The target, an LTXXQ motif family protein from Piscirickettsiaceae: MNHQPLNSSSFFQSIPGLVIAGMLAFSAVQAQTPTQGVAQANGLCKNSYSLISYELRPRSMPRFIMALEGDLALSPEQRKQLKQVTDYVPKNVLPMRDEIKAFETKIVEDFVQNGQTPEQLASRLDELQAMKRRLAEEDIRVFNQIKDLLTPAQYQEAVKRAW

The starting design, a 78-residue minibinder: SKLEKIEEAAKEELGDDEDGYGSDFAIALYNNLERTGNPDVALKAYNKFVDEDSYETDEQKKKARKAGKKLLDVYLKA

Co-folded model of the target and the binder:
């Protein structure tokens, strides 16, 4: 009576080979635009190493507090302690981000290009998890150091401005 | 607001990252201008912030020093 019986199940069964052939042709064409995907992924990749989303917490504190040292009226001793933190982070914490990104990139290559399974990747996934845990611990420890070098009033003002 | 305009200018001149690179420089200049009301004093404080920044390479610091006067112009026009 209607087109409905002819359009649904038998149509899907009749075309599996056509869909495969069409996908192979389109897949070759789509491989020509990786650069545009890389540019969009840069924003997404900024947070790929973070166990705790940057959108759910205040901005990175050490350099931000340095930028506010006049407004917060930091003492000479507070400024000295702050400098120790701002020296520590780029030397000891930021390189961990690069290591995580490289490690994740290799895992992605292994399951995308080499078809590896969760079982085959298990030990590397465990290591990635441990790497992200250590970075999160360092991020929290750095935040604690900033909080501890400030007075309660300075800290409350800084956090209020950090969001 | 003035700070938002200065932050956008700093992002354009210096870039941005998850650590707030351009934004922190905009904040350093803005806060010193608001606190002191003196462009020369504020630029000295800004340049001190740039010089003490261990996050950035020497090349990035050169860019940040050059940006200070541009950010000041944005503040004064806002």

The site is mostly helical. It combines the target's basic Arg59, Arg63, Lys83 and Arg97, its acidic Glu69, Asp71 and Asp87, and nonpolar patches around Ala67 and Pro90. The structures and outcomes described here are unverified predictions, computed rather than measured. Each candidate makes one change to the parent sequence, meaning the best binder design so far, and is compared with it.

How is the thermodynamic favourability of binding affected by A28N?

It is predicted to be about the same, so the change is not kept. The binder's Ala28, in helix 2, rests against the target's Ala67. Asparagine keeps that contact and adds a hydrogen bond to the Ala67 backbone, perhaps only repaying the cost of taking an amide out of water.

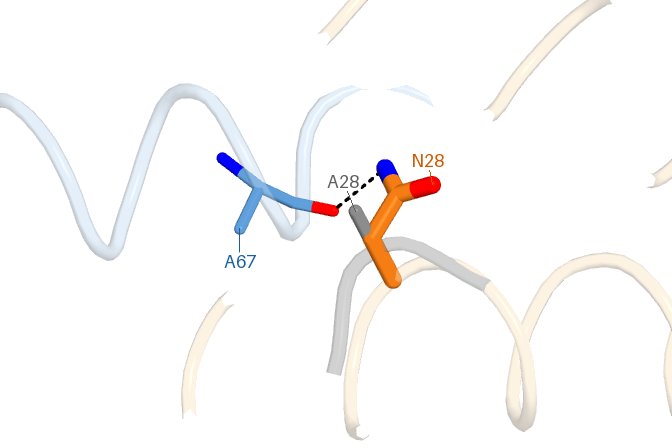
A28N beside the target's Ala67, with the old side chain gray, the new one orange and target residues blue. Dashes in these pictures mark polar contacts in a single prediction; some don't hold up in repeat predictions, and the text doesn't count them.

True or false: D24E weakens predicted binding to the target.

True. Asp24, in the binder's helix 2, forms salt bridges with the target's Arg59 and Arg63 and lies against Arg63 and Phe64. Glutamate holds on to Arg63 alone. The charge is the same, so the extra length probably spoils the fit, and aspartate stays.

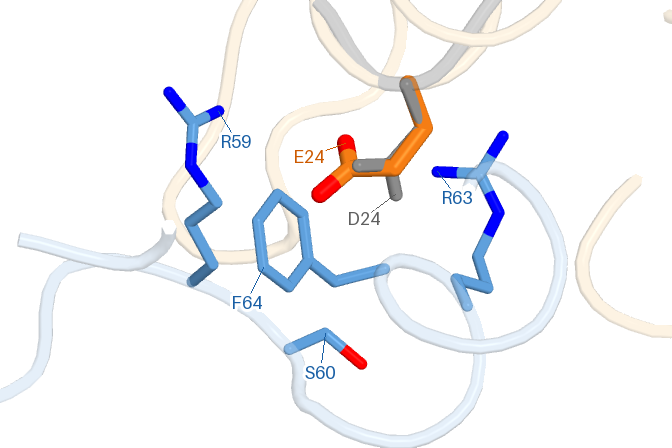
D24E with the target's Arg59, Ser60, Arg63 and Phe64.

Does Y55W compromise recognition of the target?

Yes, predicted recognition suffers. The binder's loop residue Tyr55 nestles among the target's Arg63, Thr86, Val89, Pro90 and Leu94. Tryptophan reaches Pro62 and hydrogen-bonds to the Thr86 backbone but gives up Arg63 and Leu94, while the binder's Ser54 loses its hydrogen bond to the target's Lys83. The larger ring seems to sit less well, and tyrosine remains.

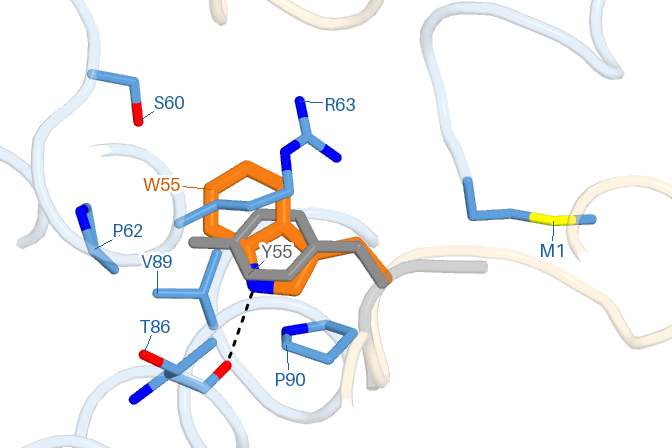
Y55W with the target's Pro62, Arg63, Thr86, Val89 and Pro90.

Is D16H favourable or unfavourable for binding?

Favourable, as modelled. This binder loop position only grazes the target's Lys46 before and after, so its own contacts do not explain the gain. Elsewhere, the binder's Asn31 gains a hydrogen bond to the backbone of the target's Ala67, and the binder's Glu52 no longer sits near the target's like-charged Glu69, either of which may help. D16H enters the parent sequence.

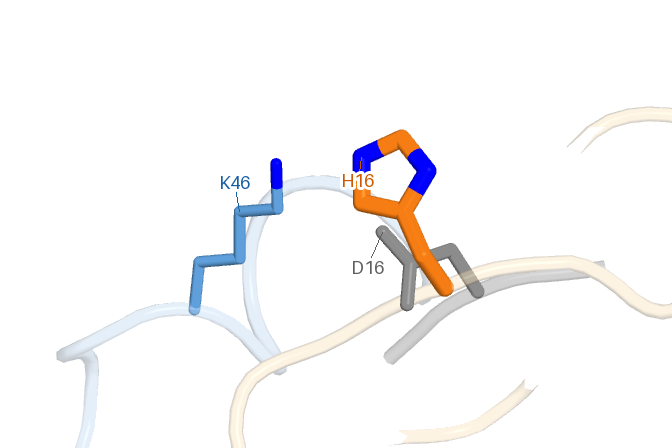
D16H beside the target's Lys46.

What happens to the favourability of binding with F49L?

It is predicted to fall sharply. From helix 3, the binder's Phe49 covers the target's Arg63, Met66 and Ala67, whereas leucine reaches only Met66. Being nonpolar is apparently not enough without the breadth of the ring, so phenylalanine stays.

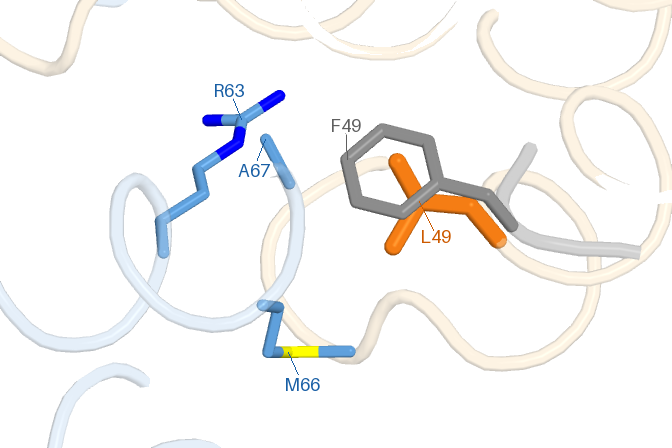
F49L with the target's Arg63, Met66 and Ala67.

True or false: D19M makes this a weaker binder.

True, binding is expected to weaken. The binder's loop residue Asp19 forms a salt bridge with the target's Arg97, and its backbone hydrogen-bonds to the target's Arg63. Methionine trades these for contact with the target's Ser60, probably a poor return for a charge pair. The candidate is dropped.

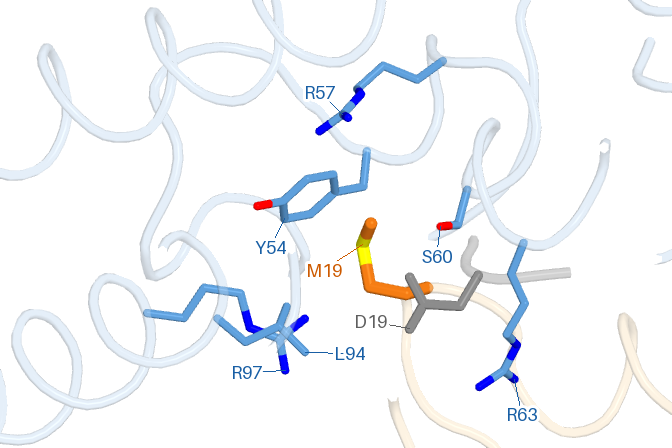
D19M with target residues including Ser60, Arg63 and Arg97.

Does Y21Q compromise recognition of the target?

No, predicted recognition hardly moves. Tyrosine and glutamine alike only brush the target's Arg63 from this binder loop, which suggests that neither contributes much. The parent sequence keeps Tyr21.

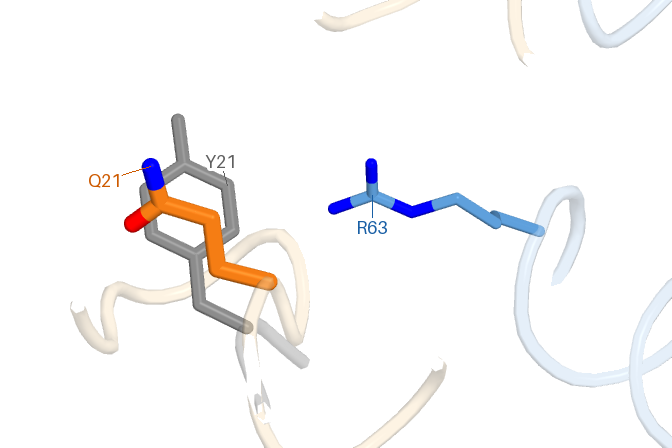
Y21Q beside the target's Arg63.

Is E52N favourable or unfavourable for binding?

Unfavourable, by prediction. Glu52, in the binder's helix 3, hydrogen-bonds through its backbone to the target's Lys83, while asparagine scarcely meets Lys83 or Met66. The bond from the binder's Asn31 to the target's Ala67 also goes. Since the lost Lys83 bond comes from the backbone, the effect may be indirect, through local positioning. Glutamate is retained.

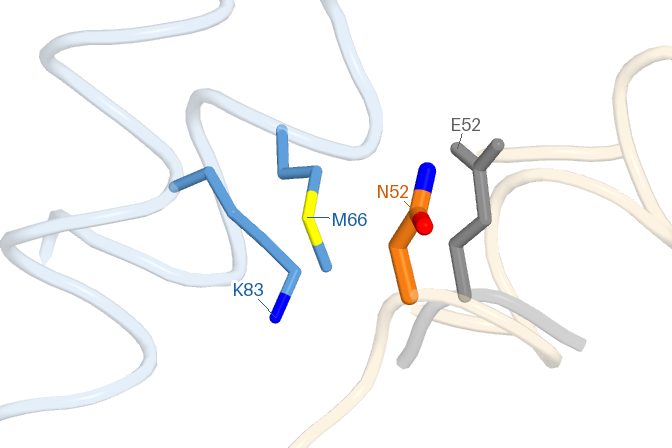
E52N with the target's Met66 and Lys83.

How does D24F affect the thermodynamic favourability of binding?

Computed favourability drops steeply. Phenylalanine lies against the target's Arg59, Ser60, Arg63 and Phe64 but cannot replace the salt bridges of the binder's Asp24. Together with D24E, this suggests that the position needs both a negative charge and a short reach. Aspartate stays.

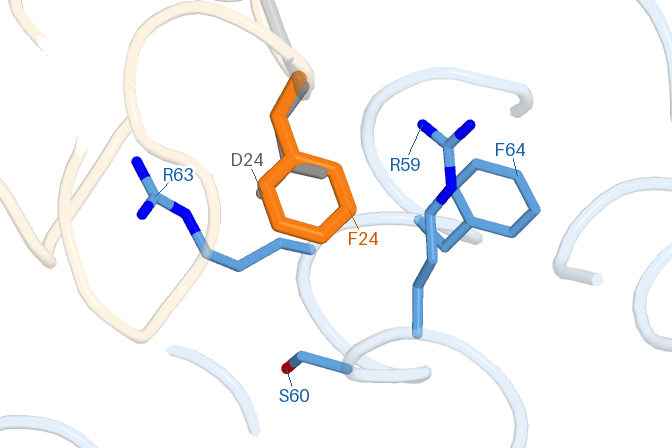
D24F with the target's Arg59, Ser60, Arg63 and Phe64, the old binder laid onto the new pose.

True or false: E56R weakens the binder's hold on the target.

True, its predicted hold is weaker. The binder's loop residue Glu56 forms a salt bridge with the target's Arg63, and arginine puts a positive charge there instead. Attraction presumably turns into repulsion, and the candidate is set aside.

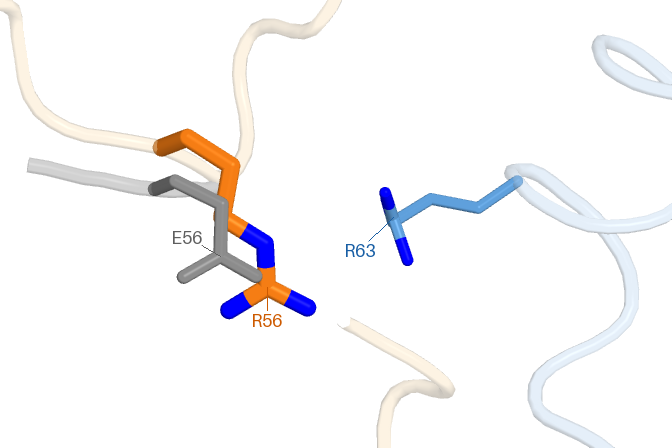
E56R beside the target's Arg63.

Does D53Y compromise recognition of the target?

Yes, severely, according to the prediction. The binder's loop residue Asp53 also pairs with the target's Arg63. The tyrosine candidate cannot be placed on the target with confidence, so its contacts are unknown, though lost charge and added bulk are plausible causes. The parent sequence keeps Asp53.

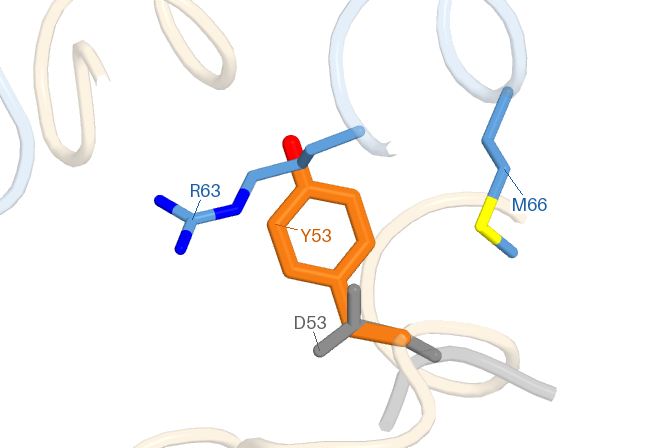
D53Y with the target's Arg63 and Met66.

Is A28Y favourable or unfavourable for binding?

It is predicted to be favourable. Tyrosine preserves alanine's contact with the target's Ala67 and extends to the target's Glu69, lying against it and forming a hydrogen bond. The binder's Asp53 also settles against the target's Arg63. Reaching a new partner may be what separates tyrosine from the shorter asparagine. A28Y joins D16H in the parent sequence.

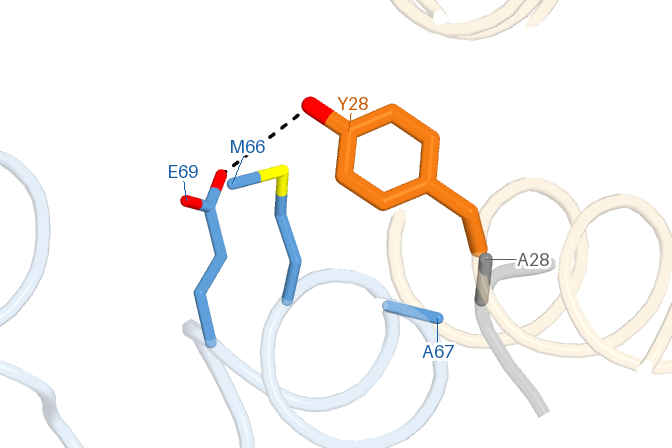
A28Y with the target's Met66, Ala67 and Glu69.

How is the favourability of binding affected by Y28P?

It goes far down in the model. Proline loses the contacts of the binder's Tyr28 with the target's Glu69 and hardly reaches Ala67. Lacking a backbone amide hydrogen, it may also disturb the binder's helix 2. Tyrosine remains.

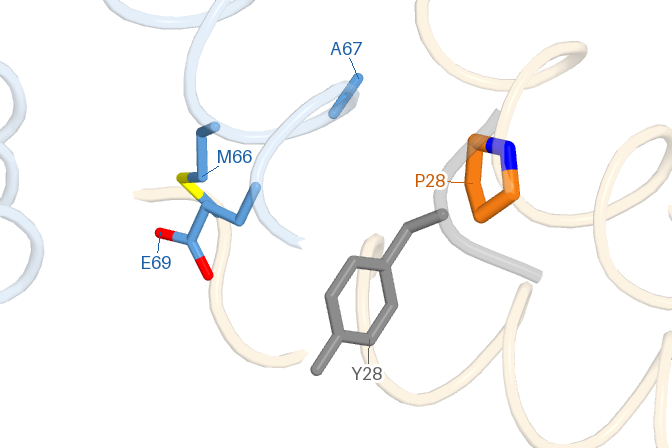
Y28P with the target's Met66, Ala67 and Glu69.

True or false: N31S makes this a weaker binder.

False, it is predicted to become stronger. In the binder's helix 2, Asn31 hydrogen-bonds to the backbone of the target's Ala67, whereas serine bonds to the target's Asp71. A small hydroxyl may suit that acidic partner well, and the binder's Asp19 also gains contact with the target's Leu94. N31S is carried forward.

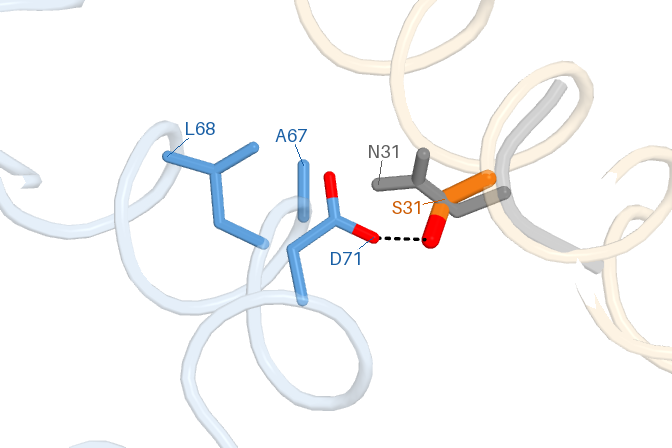
N31S with the target's Ala67, Leu68 and Asp71.

Does S23D compromise recognition of the target?

Yes, modelled recognition worsens. Ser23, in the binder's helix 2, hydrogen-bonds to the target's Arg59, yet aspartate only skims that arginine despite its opposite charge. The binder shifts, parting its Phe25 and Phe49 from the target's Arg63 and its Asp19 from the target's Leu94. Another acid beside the binder's Asp24 may be hard to accommodate, and serine stays.

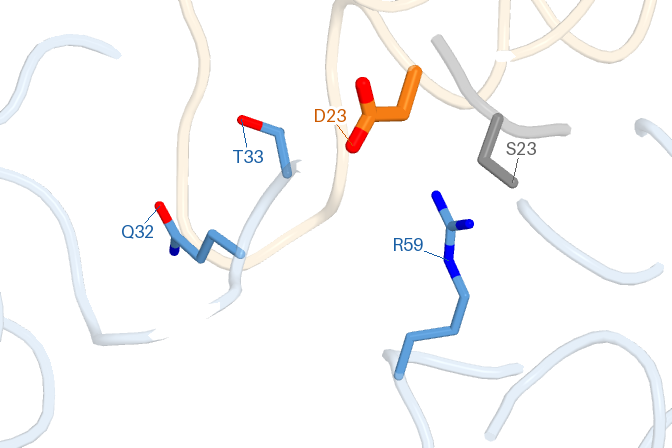
S23D with the target's Gln32, Thr33 and Arg59.

Which design comes out best overall?

The one carrying D16H, A28Y and N31S, which is predicted to be far better than the start and has a confidently modelled interface: SKLEKIEEAAKEELGHDEDGYGSDFAIYLYSNLERTGNPDVALKAYNKFVDEDSYETDEQKKKARKAGKKLLDVYLKA

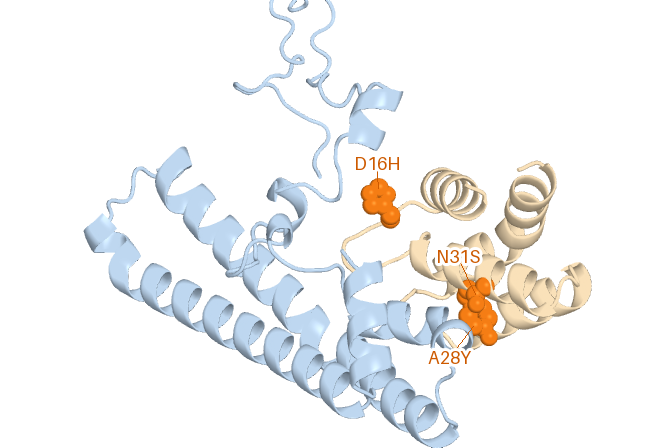
The whole final complex, with the target pale blue, the binder pale orange and the side chains that differ from the start as orange spheres.

What does this target want from a binder?

The predictions favour well-placed acids facing its arginines. The binder's Asp24, Asp53 and Glu56 surround the target's Arg63, with Asp24 also reaching the target's Arg59, and the binder's Asp19 pairs with the target's Arg97. They also favour aromatic rings of suitable size on the binder: Phe49 across the target's Arg63, Met66 and Ala67, Tyr55 on the target's Pro90 patch, and Tyr28 spanning the target's Ala67 and Glu69. Small hydroxyls suit binder positions 23 and 31, facing the target's Arg59 and Asp71. Histidine at binder position 16 and glutamate at 52 are preferred for less clear reasons.

On the binder, the predictions argue against removing or reversing the charges that pair with arginines, lengthening Asp24, shrinking Phe49, enlarging Tyr55 or putting proline at position 28. They also disfavour aspartate at position 23, so a nearby arginine is not reason enough to add an acid.